# Antibody variants against the mouse prothrombin kringle domain

The target was the kringle domain of mouse prothrombin: CLTERGRLYQGNLAVTTLGSPCLPWNSLPAKTLSKYQDFDPEVKLVENFCRNPDWDEEGAWCYVAGQPGDFEYCNLNY

The starting antibody Fv, numbered sequentially along each chain, was: VH: QVQLQESGPGLVKPSQTLSLTCSFSGFSMDTGGDDVGWIRQPSGKGLEWLAHIQYNGDTFYNPSLKSRLTISKDTSKNQVSLKITSVTAADTAVYFCAHTDYYDKYYDYWGQGTLVTVSS VL: DIQMTQSTSSLSASVGDRVTITCRASQSIHGQLNWYQQKPGKAVKLLIYYARNLESGVPSRFSGSGSGTDYTLTISSLQQEDFATYFCQQSARRPYTFGQGTKLEIK

This is the structural model for those sequences.
Amino acid sequence: CLTERGRLYQGNLAVTTLGSPCLPWNSLPAKTLSKYQDFDPEVKLVENFCRNPDWDEEGAWCYVAGQPGDFEYCNLNY
Amino acid sequence: QVQLQESGPGLVKPSQTLSLTCSFSGFSMDTGGDDVGWIRQPSGKGLEWLAHIQYNGDTFYNPSLKSRLTISKDTSKNQVSLKITSVTAADTAVYFCAHTDYYDKYYDYWGQGTLVTVSS
Amino acid sequence: DIQMTQSTSSLSASVGDRVTITCRASQSIHGQLNWYQQKPGKAVKLLIYYARNLESGVPSRFSGSGSGTDYTLTISSLQQEDFATYFCQQSARRPYTFGQGTKLEIK
């Protein structure tokens, strides 16, 4: 169940639906981090766990390897 | 000062391979964290992202064109090349190369563009 | 692919006007939205990166805003040199797609 599109999720899932490992939320350079000002401060960005800090309609997501800021969605409803 | 200049054949016949070269100055692609991308614009139309090569050699392609595209670099010559196989009239466009920092995903410096026409 | 829509393809305005150009993404792009200016015979120029950050050397009359799927470029007081075509571009997911462009013309 994706209550508030996964915004309430506080678990430890750190892999995307495509099988990519999630990167830590704090691994991005300062210019990329500037967009954290749009994130809901009530969503705690812990380690590399899937979260939905910007109320994405598709649910929780994380950053993945590639170019900085690349992301993929997570499947919270196994 | 970052500068990029595209060069290409001007005219290419259908079914041939289009080869484009981006010559640049003001940055290096050996260890410096600078990347180059290719974007095209058909006459009177919008921009279409084609390919991107990172300083470390990793490449990324527009999936709709991936089977026909090859991007490569020659760091000793400060050049990036793009090849497009099996061209058709749909490949007629102005082709741009553009720079970005490895850690960024916006193209901060662009070349002037080079027109390529695919015609019999 | 993420579709980028600029709902207005052409816009007429006068020097001194406040101009707003909008851009909508088909899915959230997490603020990874860039604005470019194109003039005939000139290299494309980056104006705004990551939704709201003004590129060095770009006049302060340009600003960007938005989040999620909806983004805006604003020119607070239009100048003669601002008549150009403006493109938004998402850089969240490859291929990095552009909007169709908005041509800003002198009225």

All structures and outcomes were computed rather than measured, with each effect judged by comparing predicted interfaces.

## Trial 1

Heavy Y103→D / light Q32→D greatly improved predicted binding over the start, giving a new running best. Light Q32 had hydrogen-bonded to the backbone of target G69, whereas the aspartate formed a salt bridge with K35 on a target helix. Heavy D103 still touched target P29 but lost P68. The new charge pair was a plausible cause, although neither mutation was tested alone.

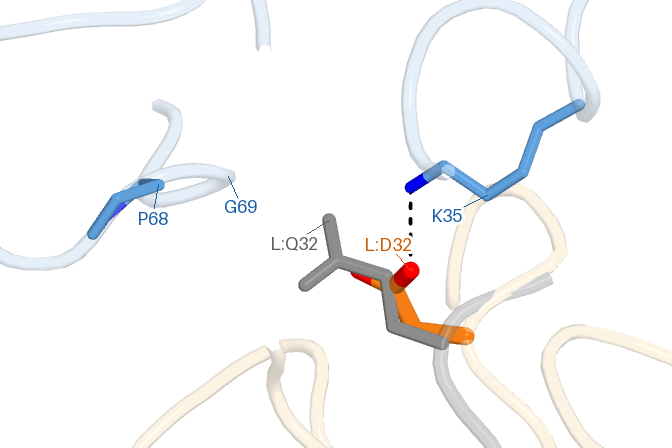
Light Q32→D beside target K35, P68 and G69, with the old side chain gray, the new one orange and target residues blue. Each close-up shows one of several predicted models, with close polar atoms joined by dashes; only those that persist from model to model count as bonds in the text.

## Trial 2

With light Y50→Q / N53→Y, predicted affinity decreased sharply. In CDR-L2, the glutamine still lay against target K31 and K35, and light Y53 gained a hydrogen bond to target Q37. Heavy K105 and Y106, however, lost contacts with target G69 and K31, respectively. An aromatic ring may support the long lysine side chains better than glutamine does.

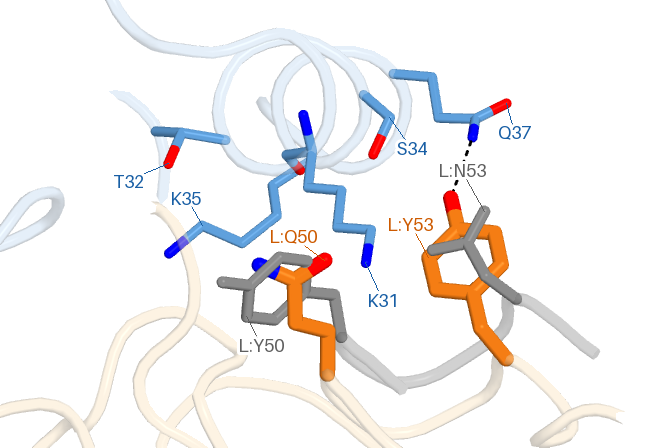
Light Y50→Q / N53→Y near target K31, K35 and Q37.

## Trial 3

Light R52→K / R94→Y left predicted binding essentially unchanged and was not kept. The arginines' salt bridges to target D38 and D70 gave way to packing, light K52 against target Q37 and D38 and light Y94 against target Q67 and P68. Heavy K105 also lost its bridge to target D70. The contacts did not explain why these losses cost so little.

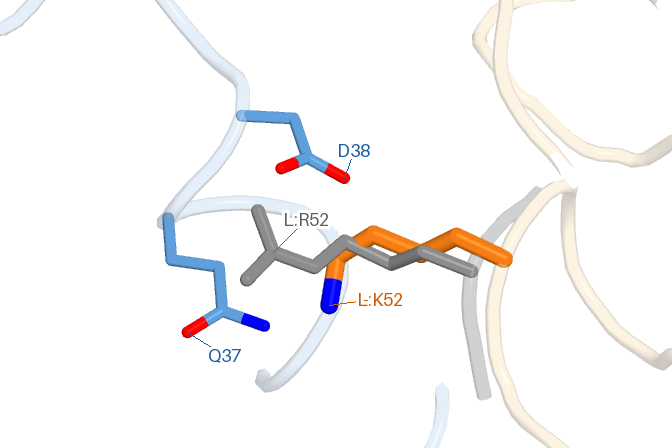
Light R52→K beside target Q37 and D38.

## Trial 4

Heavy D103→W / light Y49→E / light Y50→Q reduced predicted binding. Light E49, in the framework, gained a salt bridge to target K31 while heavy D104 lost its own, so the lysine merely changed partners. The tryptophan rested on target P68 instead of P29. The loss of light Y50, shared with trial 2, was again suspect but not isolated.

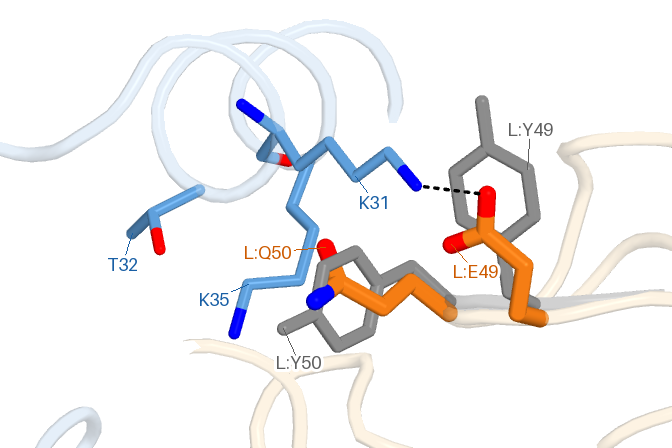
Light Y49→E / Y50→Q with target K31, T32 and K35.

## Trial 5

Heavy F60→L / D103→Y slightly increased predicted affinity and was carried forward. The leucine in CDR-H2 preserved packing against target Q67, which gained a hydrogen bond from heavy Q54 and lost those from light R94 and Y96. The restored tyrosine only grazed target P68. Since heavy D103 proved dispensable, light D32 probably accounted for the gain in trial 1.

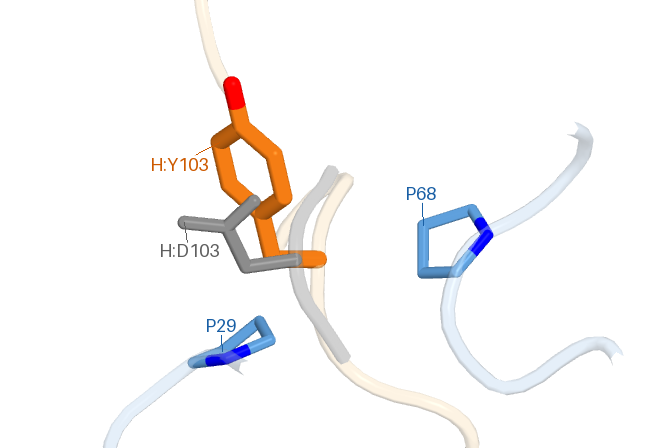
Heavy D103→Y near target P29 and P68.

## Trial 6

Heavy K105→V / light S28→R / light H30→N was expected to hurt binding severely, and the complex could not be placed reliably. In the running best, light H30 of CDR-L1 hydrogen-bonded to target D54, D56 and W61 and lay against F71, while light S28 touched target D56. Histidine offers both polar nitrogens and a flat ring, so asparagine may have suited this acidic, aromatic site poorly.

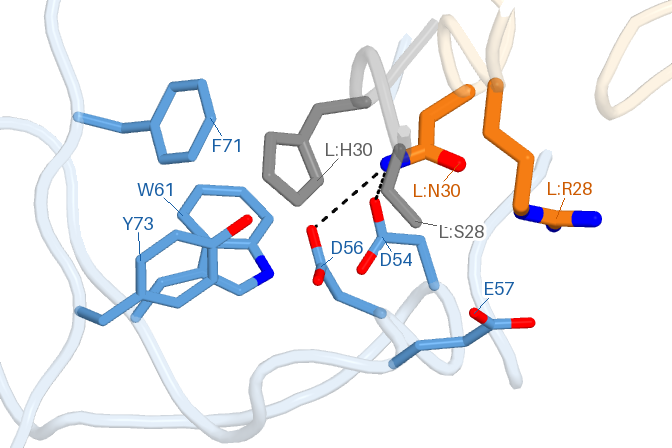
Light S28→R / H30→N with target D54, D56, W61 and F71.

## Trial 7

Light R52→K / R94→Y, repeated on the newer running best, strongly reduced predicted binding. The lysine kept the salt bridge to target D38, but the tyrosine could not replace the one to target D70, and light R93 lost its hydrogen bond to the backbone of target F71. The contrast with trial 3 suggested that the pair's cost depended on heavy positions 60 and 103.

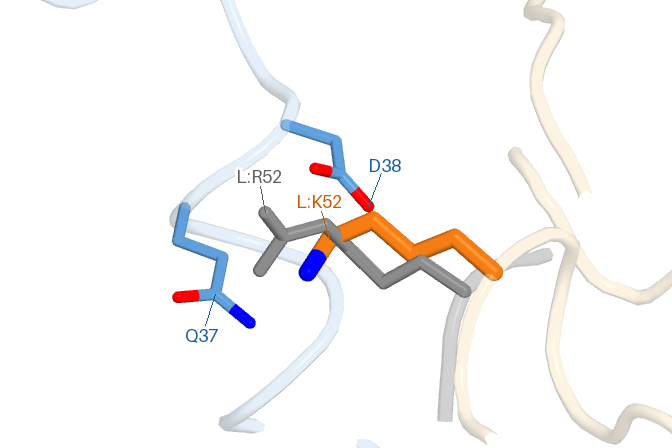
Light R52→K alongside target Q37 and D38.

## Trial 8

After heavy Y103→E / light R94→Y, predicted binding was about the same, and the running best stood. Light Y94 again touched target Q67 without bridging to D70, while heavy E103 rested against target P29. Both variants that tolerated light Y94 had an acidic residue at heavy 103, hinting at a compensation that the contacts did not reveal.

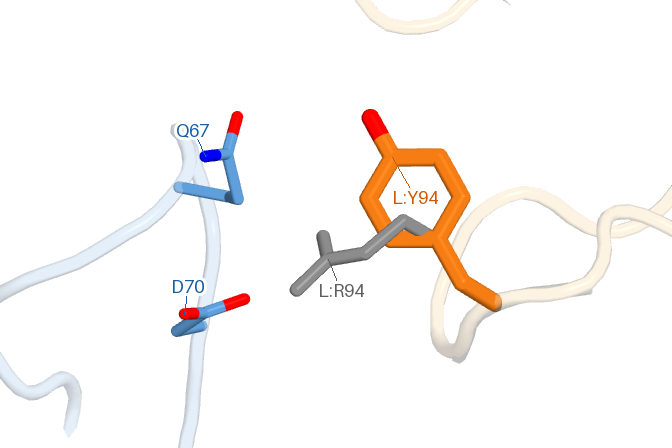
Light R94→Y near target Q67 and D70.

## Trial 9

Heavy G33→R / heavy T100→S / light G31→L improved predicted binding, and this variant became the running best. Where glycine had only brushed target K35, light L31 packed against target K35, D38 and F39. Neither heavy position made steady contact before or after. Filling space beside the helix with a hydrophobic side chain was thus the likeliest explanation, though indirect heavy-chain effects remained possible.

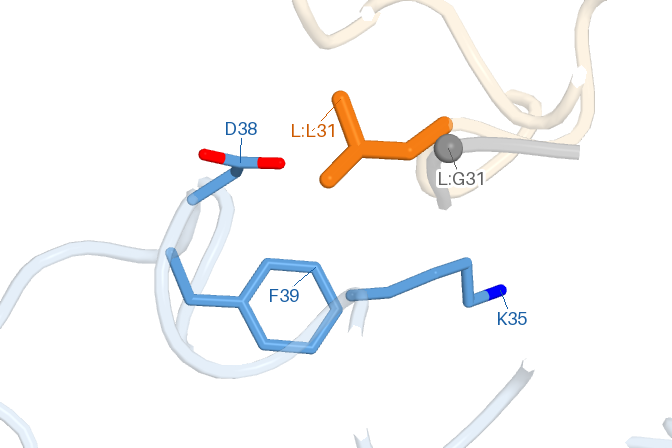
Light G31→L with target K35, D38 and F39.

## Trial 10

Light R93→F / R94→H, both in CDR-L3, lowered predicted affinity. The phenylalanine still lay against target F71 but could not hydrogen-bond to its backbone as arginine had. The histidine retained neither the packing on target Q67 nor the salt bridge with D70. Arginine's reach and charged, hydrogen-bonding tip appeared to suit this region better than either ring.

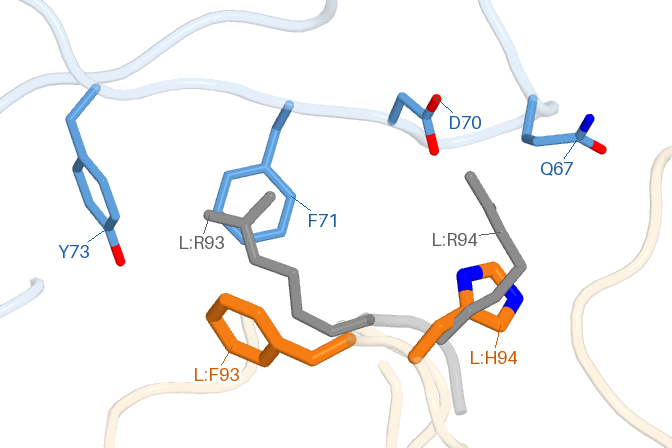
Light R93→F / R94→H beside target Q67, D70, F71 and Y73.

## Trial 11

For light R52→N / R94→H, predicted binding was reduced. The asparagine replaced the salt bridge to target D38 with a hydrogen bond, and the histidine touched target Q67 without bridging to D70. Shorter, largely neutral side chains presumably complemented these aspartates less well.

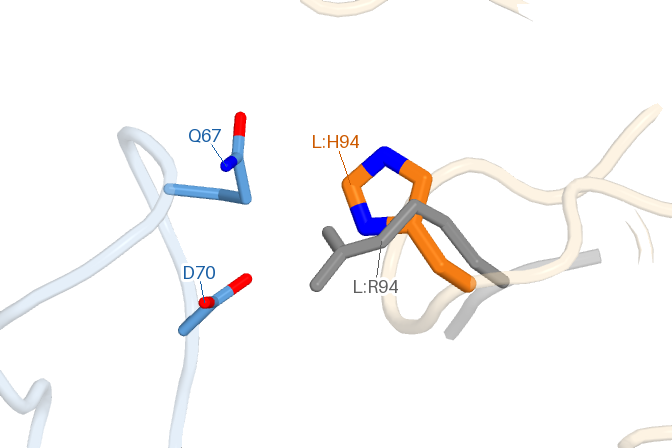
Light R94→H with target Q67 and D70.

## Trial 12

Heavy Y103→M / heavy K105→W / light Y50→D caused a large decrease in predicted affinity and left the binding geometry uncertain. Previously, heavy Y103 had rested on target P29, light Y50 had supported target K31 and K35, and heavy K105 had scarcely reached target P68. Lost aromatic packing or the bulk of tryptophan could have been responsible.

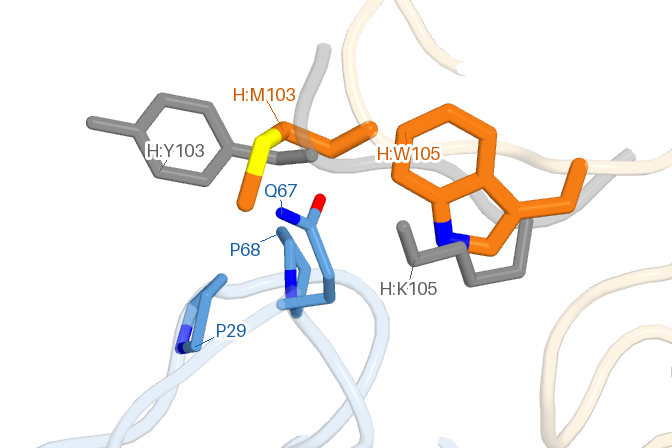
Heavy Y103→M / K105→W near target P29, Q67 and P68.

## Trial 13

With heavy K105→Y / light H30→F, modelled binding fell steeply, and no dependable arrangement emerged. Phenylalanine keeps a ring but cannot make the side-chain hydrogen bonds that light H30 formed with target D54, D56 and W61. That loss was a plausible cause, although the heavy mutation could also have contributed.

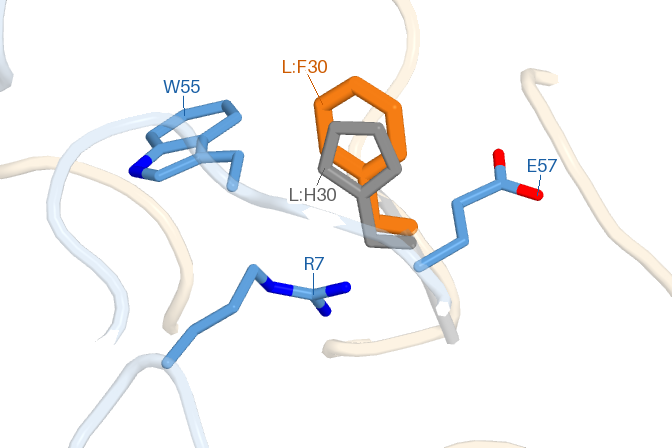
Light H30→F with target R7, W55 and E57, the old binder superimposed on the new pose.

## Trial 14

Light D32→Y / R93→L greatly reduced predicted binding. The tyrosine hydrogen-bonded to target T32 and lay against K35, but the salt bridge was gone. The leucine touched target F71 without bonding to its backbone. A new bridge from heavy K105 to target D70 evidently did not compensate, consistent with an important role for negative charge at light 32.

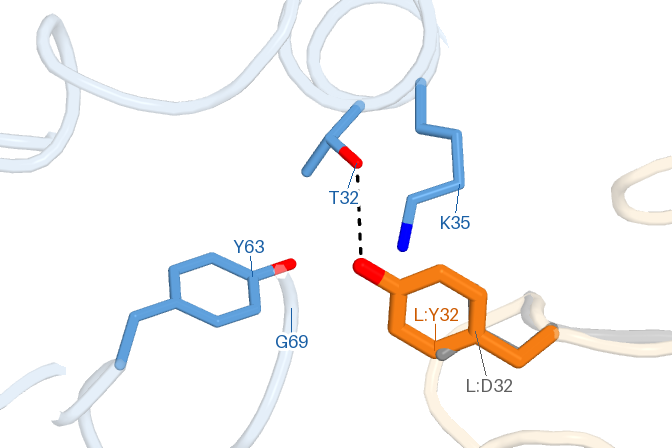
Light D32→Y beside target T32, K35, Y63 and G69.

## Trial 15

Light H30→V / R52→N / R93→L was expected to hurt binding substantially. The predicted placement was too uncertain to assign new contacts. The mutations removed side chains that had engaged the target's D54/D56 site, D38 and the F71 backbone, so the losses may have accumulated.

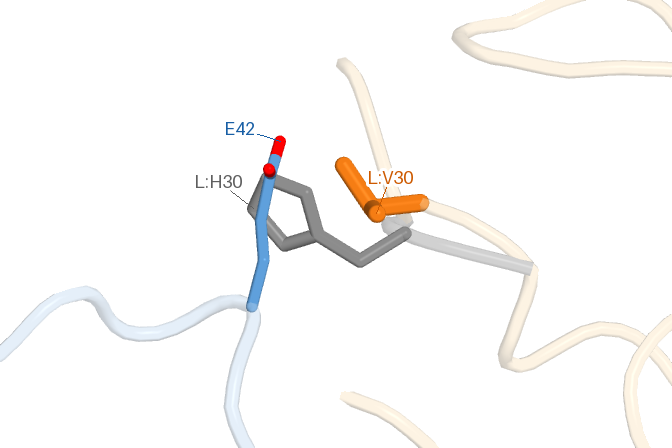
Light H30→V with target E42, the old binder overlaid on the new pose.

## Trial 16

Heavy Y103→A / K105→Y sharply decreased predicted affinity. Within CDR-H3, the alanine touched target P68 rather than P29, and the new tyrosine hydrogen-bonded to target Q67. Meanwhile, light L31 and Y49 lost their packing on target K35 and K31, suggesting that this loop influenced how the light chain was seated. Because light H30 was retained here, the result also cautioned against blaming trials 6 and 13 on its loss alone.

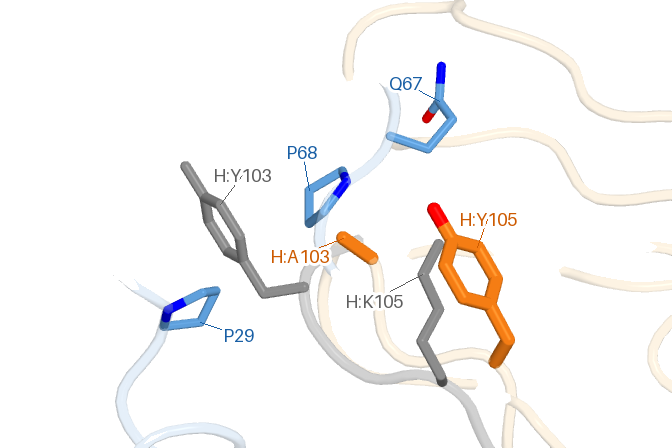
Heavy Y103→A / K105→Y with target P29, Q67 and P68.

## The best design and the target's preferences

The variant from trial 9 was best overall, with predicted binding far above that of the start. It carried heavy G33→R / F60→L / T100→S and light G31→L / Q32→D.

Its sequence was: VH: QVQLQESGPGLVKPSQTLSLTCSFSGFSMDTGRDDVGWIRQPSGKGLEWLAHIQYNGDTLYNPSLKSRLTISKDTSKNQVSLKITSVTAADTAVYFCAHSDYYDKYYDYWGQGTLVTVSS VL: DIQMTQSTSSLSASVGDRVTITCRASQSIHLDLNWYQQKPGKAVKLLIYYARNLESGVPSRFSGSGSGTDYTLTISSLQQEDFATYFCQQSARRPYTFGQGTKLEIK

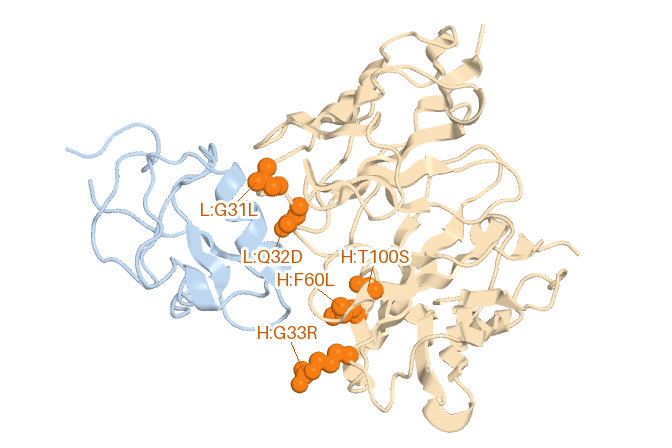
The final complex, with the target pale blue, the binder pale orange and side chains that differ from the start as orange spheres.

The predictions favored an interface centred on CDR-L1: histidine at light 30 for target D54, D56, W61 and F71, a hydrophobic side chain at light 31 against target K35, D38 and F39, and a carboxylate at light 32 for target K35. Light Y49 and Y50 supplied aromatic packing along the same helix, where heavy D104 paired with target K31. Arginine was preferred at light 52, 93 and 94, facing target D38, the F71 backbone and D70, respectively, although light Y94 was tolerated alongside an acidic heavy 103.

The predictions disfavored trading salt bridges for neutral contacts in most settings, and disfavored every variant that replaced light H30, light Y50 or heavy K105, despite that lysine's slight direct contact in the best design. Because mutations were always combined, these preferences for individual positions remained inferences.